# Reshaping a minibinder for the peptidase HycI

The starting design is a 68-residue minibinder that lays two helices against the hydrogenase maturation peptidase HycI from Candidatus Methanomethylicaceae.

Target sequence: MLFEESLTEFLKGCNRLLIVGVGNRMRGDDAAGCSVARILRSRLKGKSNVLVIDCGGVPENFTLEMKRFQPSHILFIDAVEMGLKPGEARLVEGDELTGRSLSTHKQSLKLLFSVLKEGIPGVKIRLLGIQPKTIDFGARISYQVRAGVRAVADGITKSLGG

Starting binder: MTREQRERKLVAQLAFYAFIASRLGREYRAFRRQRDPERRRALRAEIRAREQSLRRLAEQVREQARRL

Modelled complex:
């Protein structure tokens, strides 16, 4: 629930929102971002100022679609090790990605953010992290992270007046 | 858009391309070491997706470079 206040602040002045789910469905809780995106794609269908993209593990394949939408705000959703309880969510500050990335997944997002900022001047980009429990190959999403996925989807829907 | 802005876009795209290429190299090495058929199949799928990503990124870099 703490993420809802940060999300409300991030969305101040938002005209066109792009929501991007990232993750690997074959690796347990690493599917969290994709799972949120799938829920939101259904819930937010019909809102012309909102686009939801489920990128899977290859967000770099969607940069042209992201640019074509011309968002004022981009919210990435991904499983992130943050030292929280599994399923808890938090907006990750940009400086937290700089010196501490131990994952090529997070490093890839930093570079992608740079490409997007150069391609969409003035865009605001934030990462909403969901704390995983396990990312073992073949594992299902844990019950804690499933609850977190629902809470994040509900919080985003509520922030958009729905 | 200024020439300086076009150059910054190209530099960002090149950095991203280089990172994805490096990641692909690591994935090739991981694939060679993986013995489990299920994990090998998953790695192969990721490698193929990444190879497609590099081809798309290379075309974007070429298009941006033409605009300089």
């Amino acid at each position: 629930m703490l993420f809802e206040e940060s999300l409300t602040e991030f969305l101040k002045g938002c005209n066109r929102l792009l929501i991007v789910g990232v993750g690997n469905r074959m690796r347990g809780d690493d599917a969290a971002g994709c799972s949120v995106a799938r829920i939101l794609r259904s819930r937010l269908k019909g809102k012309s100022n909102v686009l939801v993209i489920d990128c899977g593990g290859v967000p770099e394949n969607f940069t042209l679609e992201m640019k074509r939408f011309q968002p004022s705000h981009i919210l990435f959703i991904d499983a992130v090790e943050m030292g929280l309880k599994p399923g808890e969510a938090r907006l990750v500050e940009g400086d937290e990605l700089t010196g501490r990335s131990l994952s090529t997944h997070k490093q890839s997002l930093k570079l992608l953010f740079s490409v997007l900022k150069e391609g969409i001047p003035g865009v605001k980009i934030r990462l909403l992290g969901i704390q995983p429990k396990t990312i073992d190959f073949g594992a299902r999403i844990s019950y804690q992270v499933r609850a977190g996925v629902r809470a994040v989807a509900d919080g985003i829907t509520k922030s958009l007046g729905g | 858009m200024t020439r300086e802005q076009r150059e910054r876009k190209l530099v960002a795209q090149l950095a991203f391309y280089a990172f994805i290429a490096s990641r692909l190299g690591r994935e090739y090495r991981a694939f060679r070491r993986q013995r489990d058929p299920e994990r090998r199949r998953a790695l192969r799928a990721e490698i193929r997706a990444r190879e497609q990503s590099l081809r798309r990124l290379a075309e974007q870099v070429r298009e941006q470079a033409r605009r300089l």

On binder helix 1, A12, F16 and F19 cover a target patch that includes L111, L112 and V115, while R8 forms a salt bridge with target E118. On binder helix 2, R50 pairs with target E60, E46 and S53 hydrogen-bond to target N24 and N61 respectively, and E38, R39 and A42 gather around target F137.

All structures and outcomes here come from computation rather than measurement. Each mutant is compared with the incumbent, the best design so far.

## R8→Y

Problem: What does R8→Y in binder helix 1 do to complex formation?

Solution: Complex formation is predicted to be disfavoured, so the starting design stays. Arginine makes a salt bridge with target E118, whereas the tyrosine mutant cannot be placed reliably on the target. Losing the positive charge opposite that carboxylate is a plausible cause.

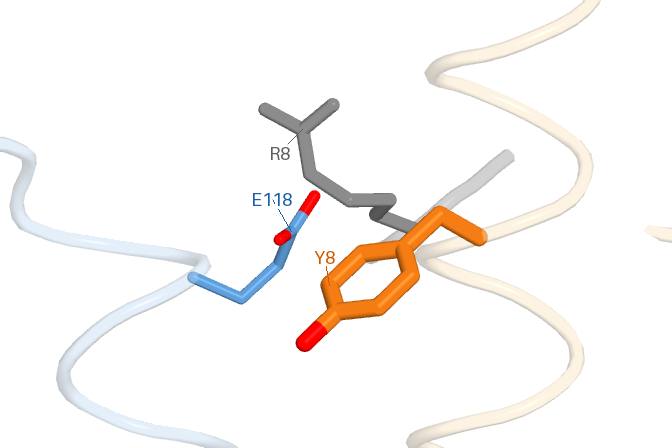
R8→Y beside target E118, with the old side chain in gray, the new one in orange and the target in blue. In every panel, a dashed line is a polar contact in that particular model; some don't hold up in repeat predictions, and the text doesn't count them.

## F19→H

Problem: If the incumbent acquires F19→H in helix 1, which way does binding move?

Solution: Upward, the prediction says, and this mutant becomes the incumbent. Histidine keeps phenylalanine's contacts with target Q107, S108 and L111 and adds hydrogen bonds to the backbone and side chain of S108. A polar ring seems to suit this partly polar patch. Elsewhere, binder R23 and Q60 gain hydrogen bonds to target S108 and T63 respectively.

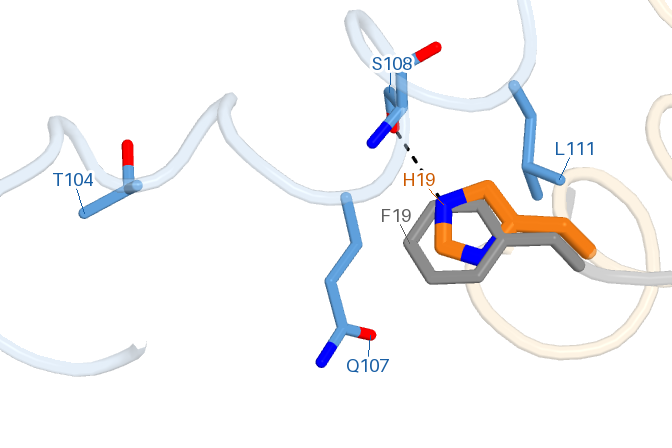
F19→H with target T104, Q107, S108 and L111.

## F16→L

Problem: Would the helix 1 mutant F16→L be preferred over the incumbent?

Solution: Yes, it is predicted to bind far better, and L16 is carried forward with H19. Leucine touches the same target residues as phenylalanine: E60, L111, L112 and V115. The smaller, branched side chain may let the helices settle more comfortably, though the contacts alone do not explain so large a gain. Binder S53 switches its hydrogen bond from target N61 to E60, and binder K9 comes near the similarly charged target K67.

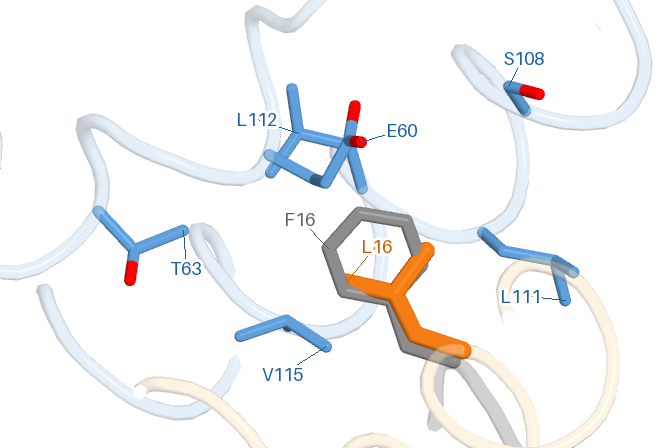
F16→L among target E60, T63, S108, L111, L112 and V115.

## I20→E

Problem: Does I20→E in helix 1 make the binder bind better?

Solution: No, predicted binding is far worse, and I20 stays. Isoleucine rests against target E60, while the glutamate mutant finds no dependable binding arrangement. The mutation probably both removes nonpolar packing and sets two negative charges side by side.

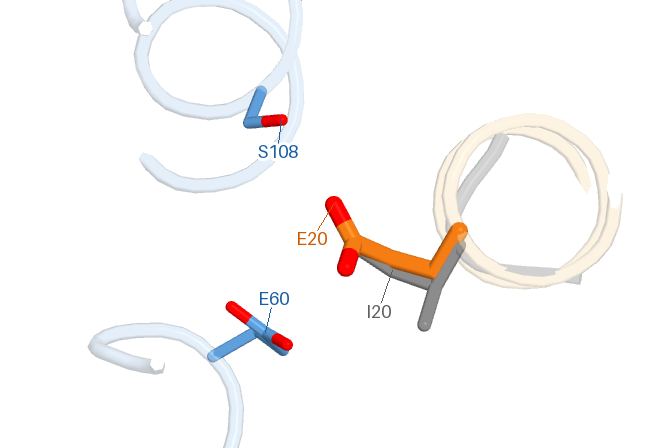
I20→E laid onto the earlier design's pose, with target E60 and S108.

## A12→S

Problem: How does A12→S in binder helix 1 affect the bound state?

Solution: The modelled bound state is about as stable as before, so A12 remains. Both side chains sit against target S114 and V115, and the added hydroxyl picks up no hydrogen bond to the target. Binder K9 no longer lies close to target K67, without evident benefit.

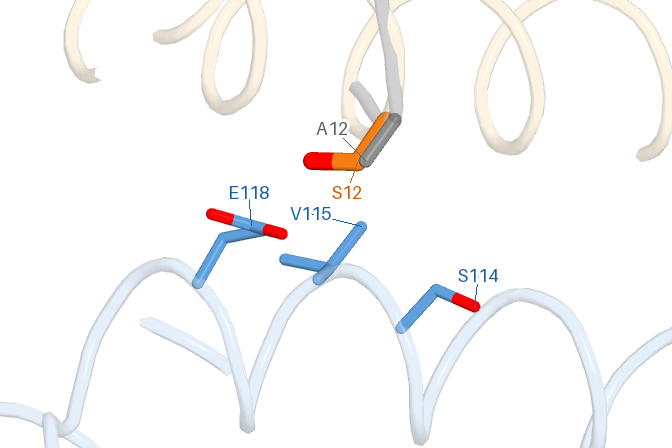
A12→S with target S114, V115 and E118.

## Q52→E

Problem: Does Q52→E in binder helix 2 weaken the interaction?

Solution: Yes, the computed interaction weakens, and Q52 is kept. Glutamine leans on target N61, which glutamate only grazes, and binder L16 loses contact with target E60. An extra negative charge may be unwelcome along a target stretch that carries E60 and E65.

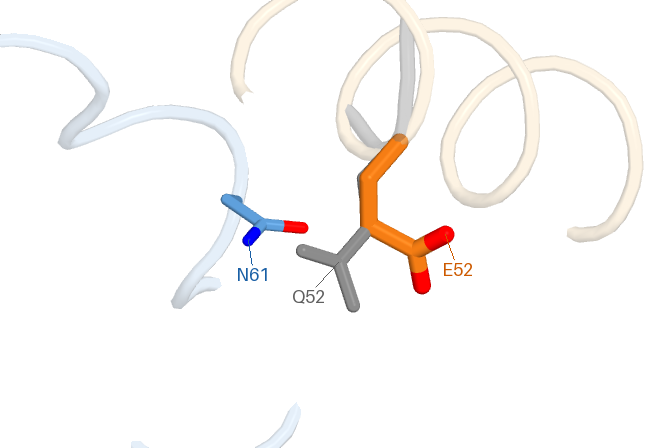
Q52→E beside target N61.

## K9→M

Problem: What outcome would you predict for complex formation with K9→M in binder helix 1?

Solution: Complex formation is predicted to be essentially unaffected, and the incumbent stands. Methionine keeps the contact with target E118 and removes the positive charge near target K67, while binder L16 loses touch with target E60. Relieving that repulsion is apparently not enough here.

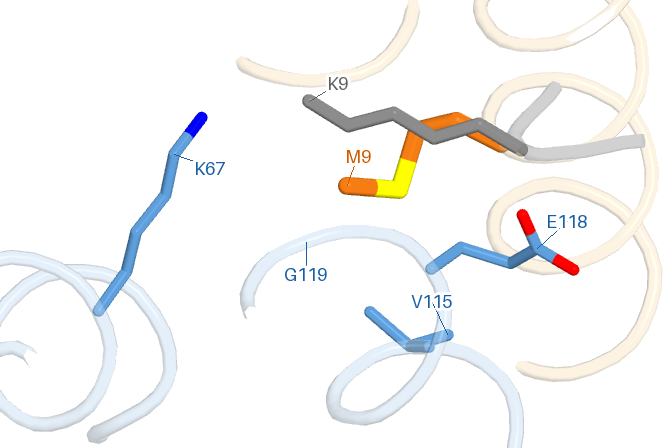
K9→M with target K67, V115, E118 and G119.

## R50→F

Problem: Suppose the incumbent takes on R50→F in helix 2. Where does binding go?

Solution: Predicted binding falls steeply, and the mutation is dropped. Arginine hydrogen-bonds to the backbone of target G57, lies against V58 and forms a salt bridge with E60. Phenylalanine can supply neither polar interaction, which may be why the mutant has no convincing placement.

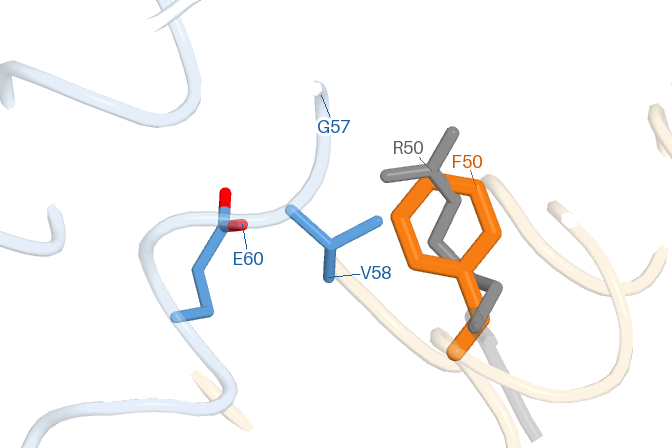
R50→F with target G57, V58 and E60.

## R50→E

Problem: Would R50→E, at the same position, engage the target better than the incumbent?

Solution: No, the incumbent is expected to bind far better, and it stays. Arginine's contacts with target G57, V58 and E60 again give way to an uncertain pose. Glutamate probably repels E60, but since neutral phenylalanine also fares badly, losing arginine's own interactions is the likely shared cause.

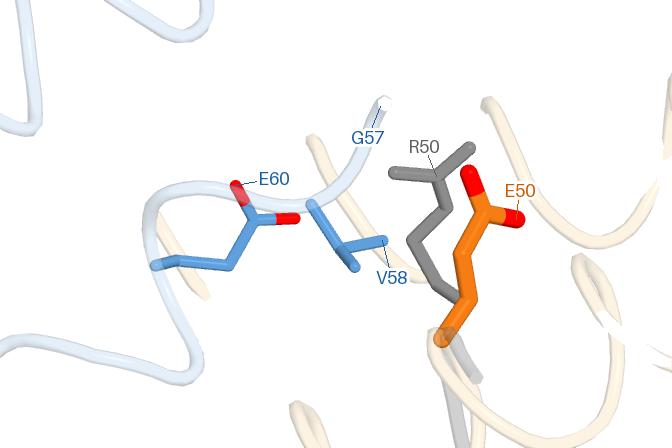
R50→E with target G57, V58 and E60.

## K9→L

Problem: Does K9→L in binder helix 1 improve binding?

Solution: Yes, predicted binding goes up, and L9 joins L16 and H19 in the incumbent. Leucine removes the charge near target K67, keeps the contact with E118 and also reaches G119. Methionine removes the same charge without a gain, so leucine's branched shape probably matters. The improvement comes even though binder R39 now sits near another positive residue, target R27.

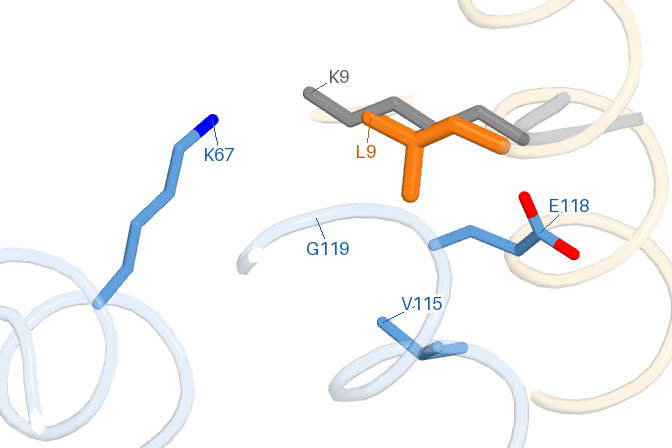
K9→L with target K67, V115, E118 and G119.

## E46→T

Problem: How would you characterise the impact of E46→T, in binder helix 2, on the bound state?

Solution: Its computed stability is about the same, so E46 stays. Glutamate's hydrogen bond to target N24 disappears, and threonine makes no lasting contact with the target. Binder H19 regains a hydrogen bond to the side chain of target S108, absent in the incumbent. The N24 bond may be dispensable, or its loss offset.

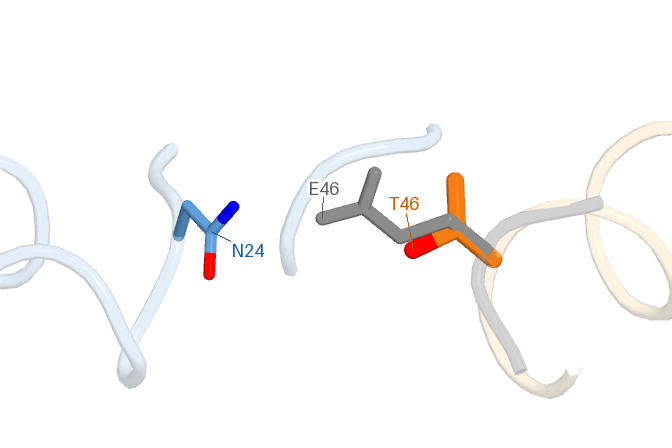
E46→T with target N24.

## E38→G

Problem: Does E38→G in helix 2 loosen the binder's hold on the target?

Solution: No, the predicted interaction is essentially unaffected, and the incumbent is retained. Glutamate lies against target F137, which glycine hardly reaches, and binder R39 is no longer close to target R27. Either this packing contributes little or reduced repulsion makes up for it.

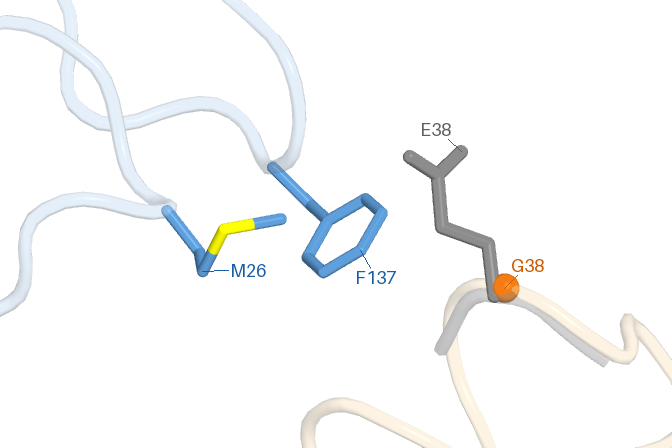
E38→G with target M26 and F137.

## H19→L

Problem: What happens to complex formation with H19→L in binder helix 1?

Solution: It is predicted to be disfavoured, so H19 stays. Leucine still meets target Q107, S108 and L111 but cannot hydrogen-bond to the S108 backbone. Binder L9 and A15 gain contacts with target V115 and L111 respectively, while target E60 loses its L16 contact and S53 hydrogen bond. Histidine outperforms both phenylalanine and leucine, suggesting that its hydrogen bonding counts.

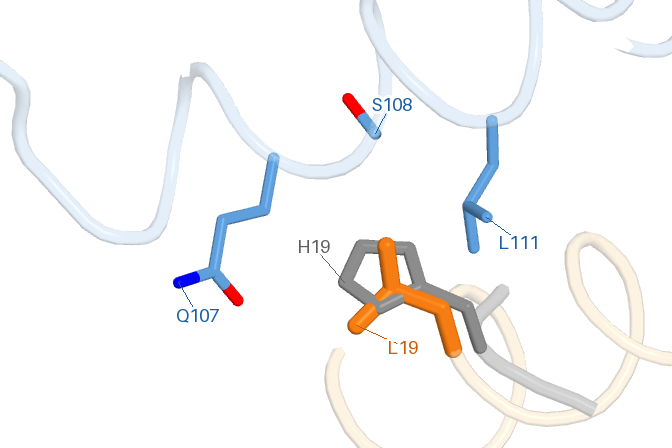
H19→L with target Q107, S108 and L111.

## I20→A

Problem: If the incumbent picks up I20→A in helix 1, in which direction does binding shift?

Solution: Downward, by prediction, and I20 is kept. Alanine only brushes target E60, where isoleucine sits firmly. The hydrogen bonds from binder R50 to target G57 and from binder S53 to target E60 also vanish. Together with the glutamate result, this suggests that nonpolar bulk here supports the surrounding interface.

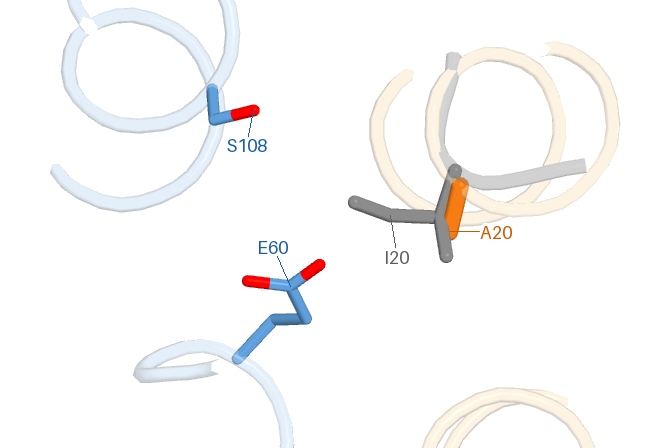
I20→A with target E60 and S108.

## L57→I

Problem: Is the helix 2 mutant L57→I preferable to the incumbent?

Solution: No, the incumbent is modelled to bind far better and keeps its place. Leucine only skims target E60, and isoleucine has no consistent target contact. Yet binder L16 loses target E60 and L112, and binder H19 loses target Q107. Isoleucine branches closer to the backbone, which may disturb how the binder's helices fit together.

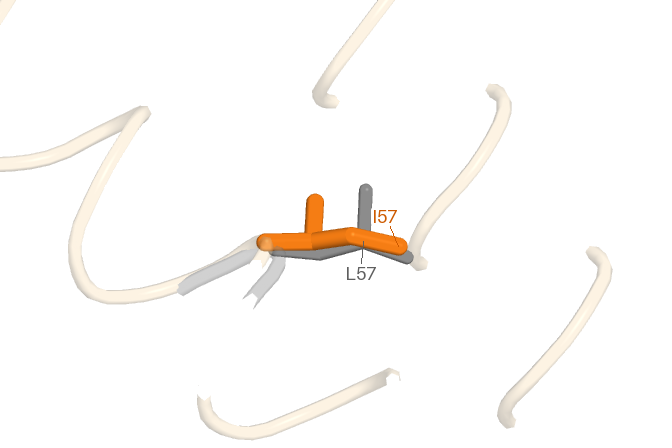
L57→I with the old binder laid onto the new pose and no target residue close enough to draw.

## E46→D

Problem: Does the binder do any better with E46→D in helix 2?

Solution: No, predicted binding stays about the same, and E46 remains. The shorter aspartate trades the hydrogen bond to target N24 for a faint contact, while binder L9 gains contact with target V115. As with threonine, the N24 bond appears inessential.

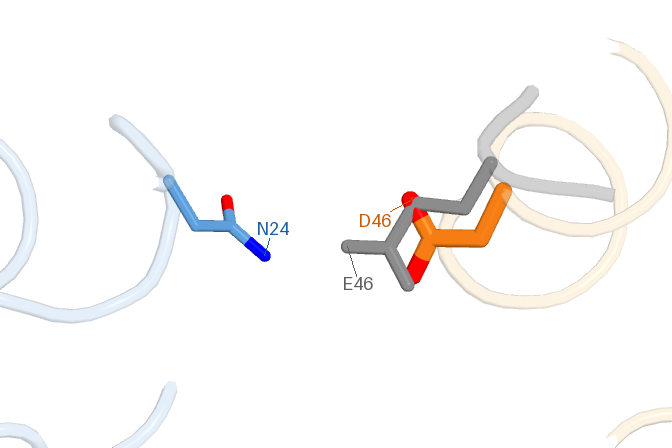
E46→D with target N24.

## Q52→N

Problem: What does Q52→N in binder helix 2 mean for the bound state?

Solution: Its predicted stability is essentially unaltered, so Q52 stays. Asparagine replaces glutamine's packing against target N61 with a hydrogen bond to it. Both neutral amides serve, which supports the idea that glutamate's drawback here is its charge.

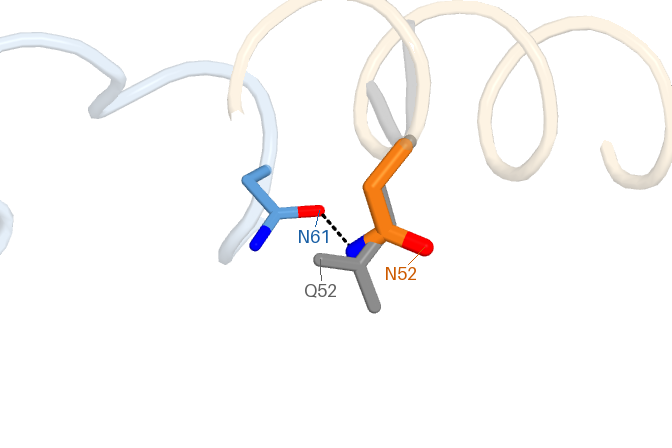
Q52→N beside target N61.

## L57→N

Problem: Is the interaction weakened by L57→N in binder helix 2?

Solution: No, the computed interaction is about as strong, and the incumbent stands. Where leucine scarcely meets target E60, asparagine hydrogen-bonds to its backbone. Binder L9 gains contact with target V115, and binder Q60 exchanges contact with target L64 for a hydrogen bond to K67, while binder S53 lets go of target E60. These changes may cancel. Like leucine, asparagine branches farther from the backbone than isoleucine, which fits a preference based on shape.

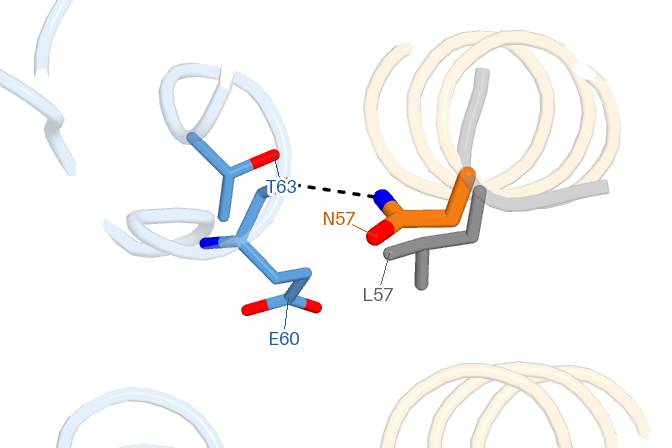
L57→N with target E60 and T63.

## The final design

The best design carries K9→L, F16→L and F19→H. It has a confidently modelled interface and is predicted to bind far better than the starting design.

Final binder: MTREQRERLLVAQLALYAHIASRLGREYRAFRRQRDPERRRALRAEIRAREQSLRRLAEQVREQARRL

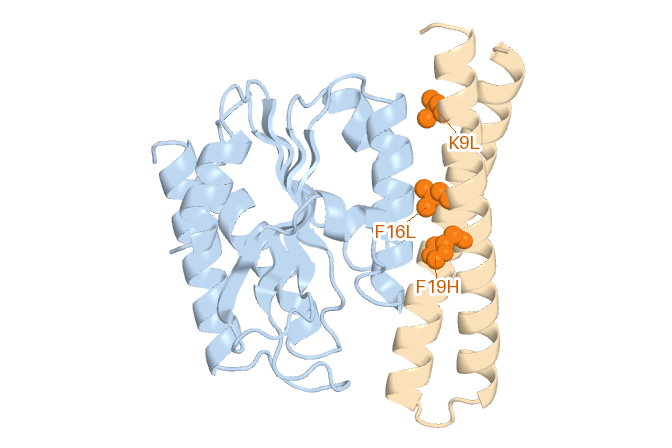
The whole final complex, with the target in pale blue, the binder in pale orange and the side chains changed from the start as orange spheres.

## What HycI wants from a binder

On binder helix 1, the predictions favour leucine at 16 against target L111, L112 and V115, leucine at 9 beside target E118 and G119, and histidine at 19 to hydrogen-bond with target S108. Two binder arginines appear to anchor the complex, R8 at target E118 and especially R50 at target E60, with the nonpolar bulk of binder I20 alongside.

Other binder positions look more forgiving. Position 12 accepts alanine or serine, 38 tolerates glycine, 46 tolerates threonine or aspartate, and 52 takes either neutral amide.

The predictions argue against giving up either arginine's salt bridge, shrinking I20, making position 19 nonpolar, or placing glutamate at 20 or 52, near the target's acidic stretch. At binder position 57 they favour leucine or asparagine over isoleucine, so even a conservative mutation at the edge of the interface deserves care.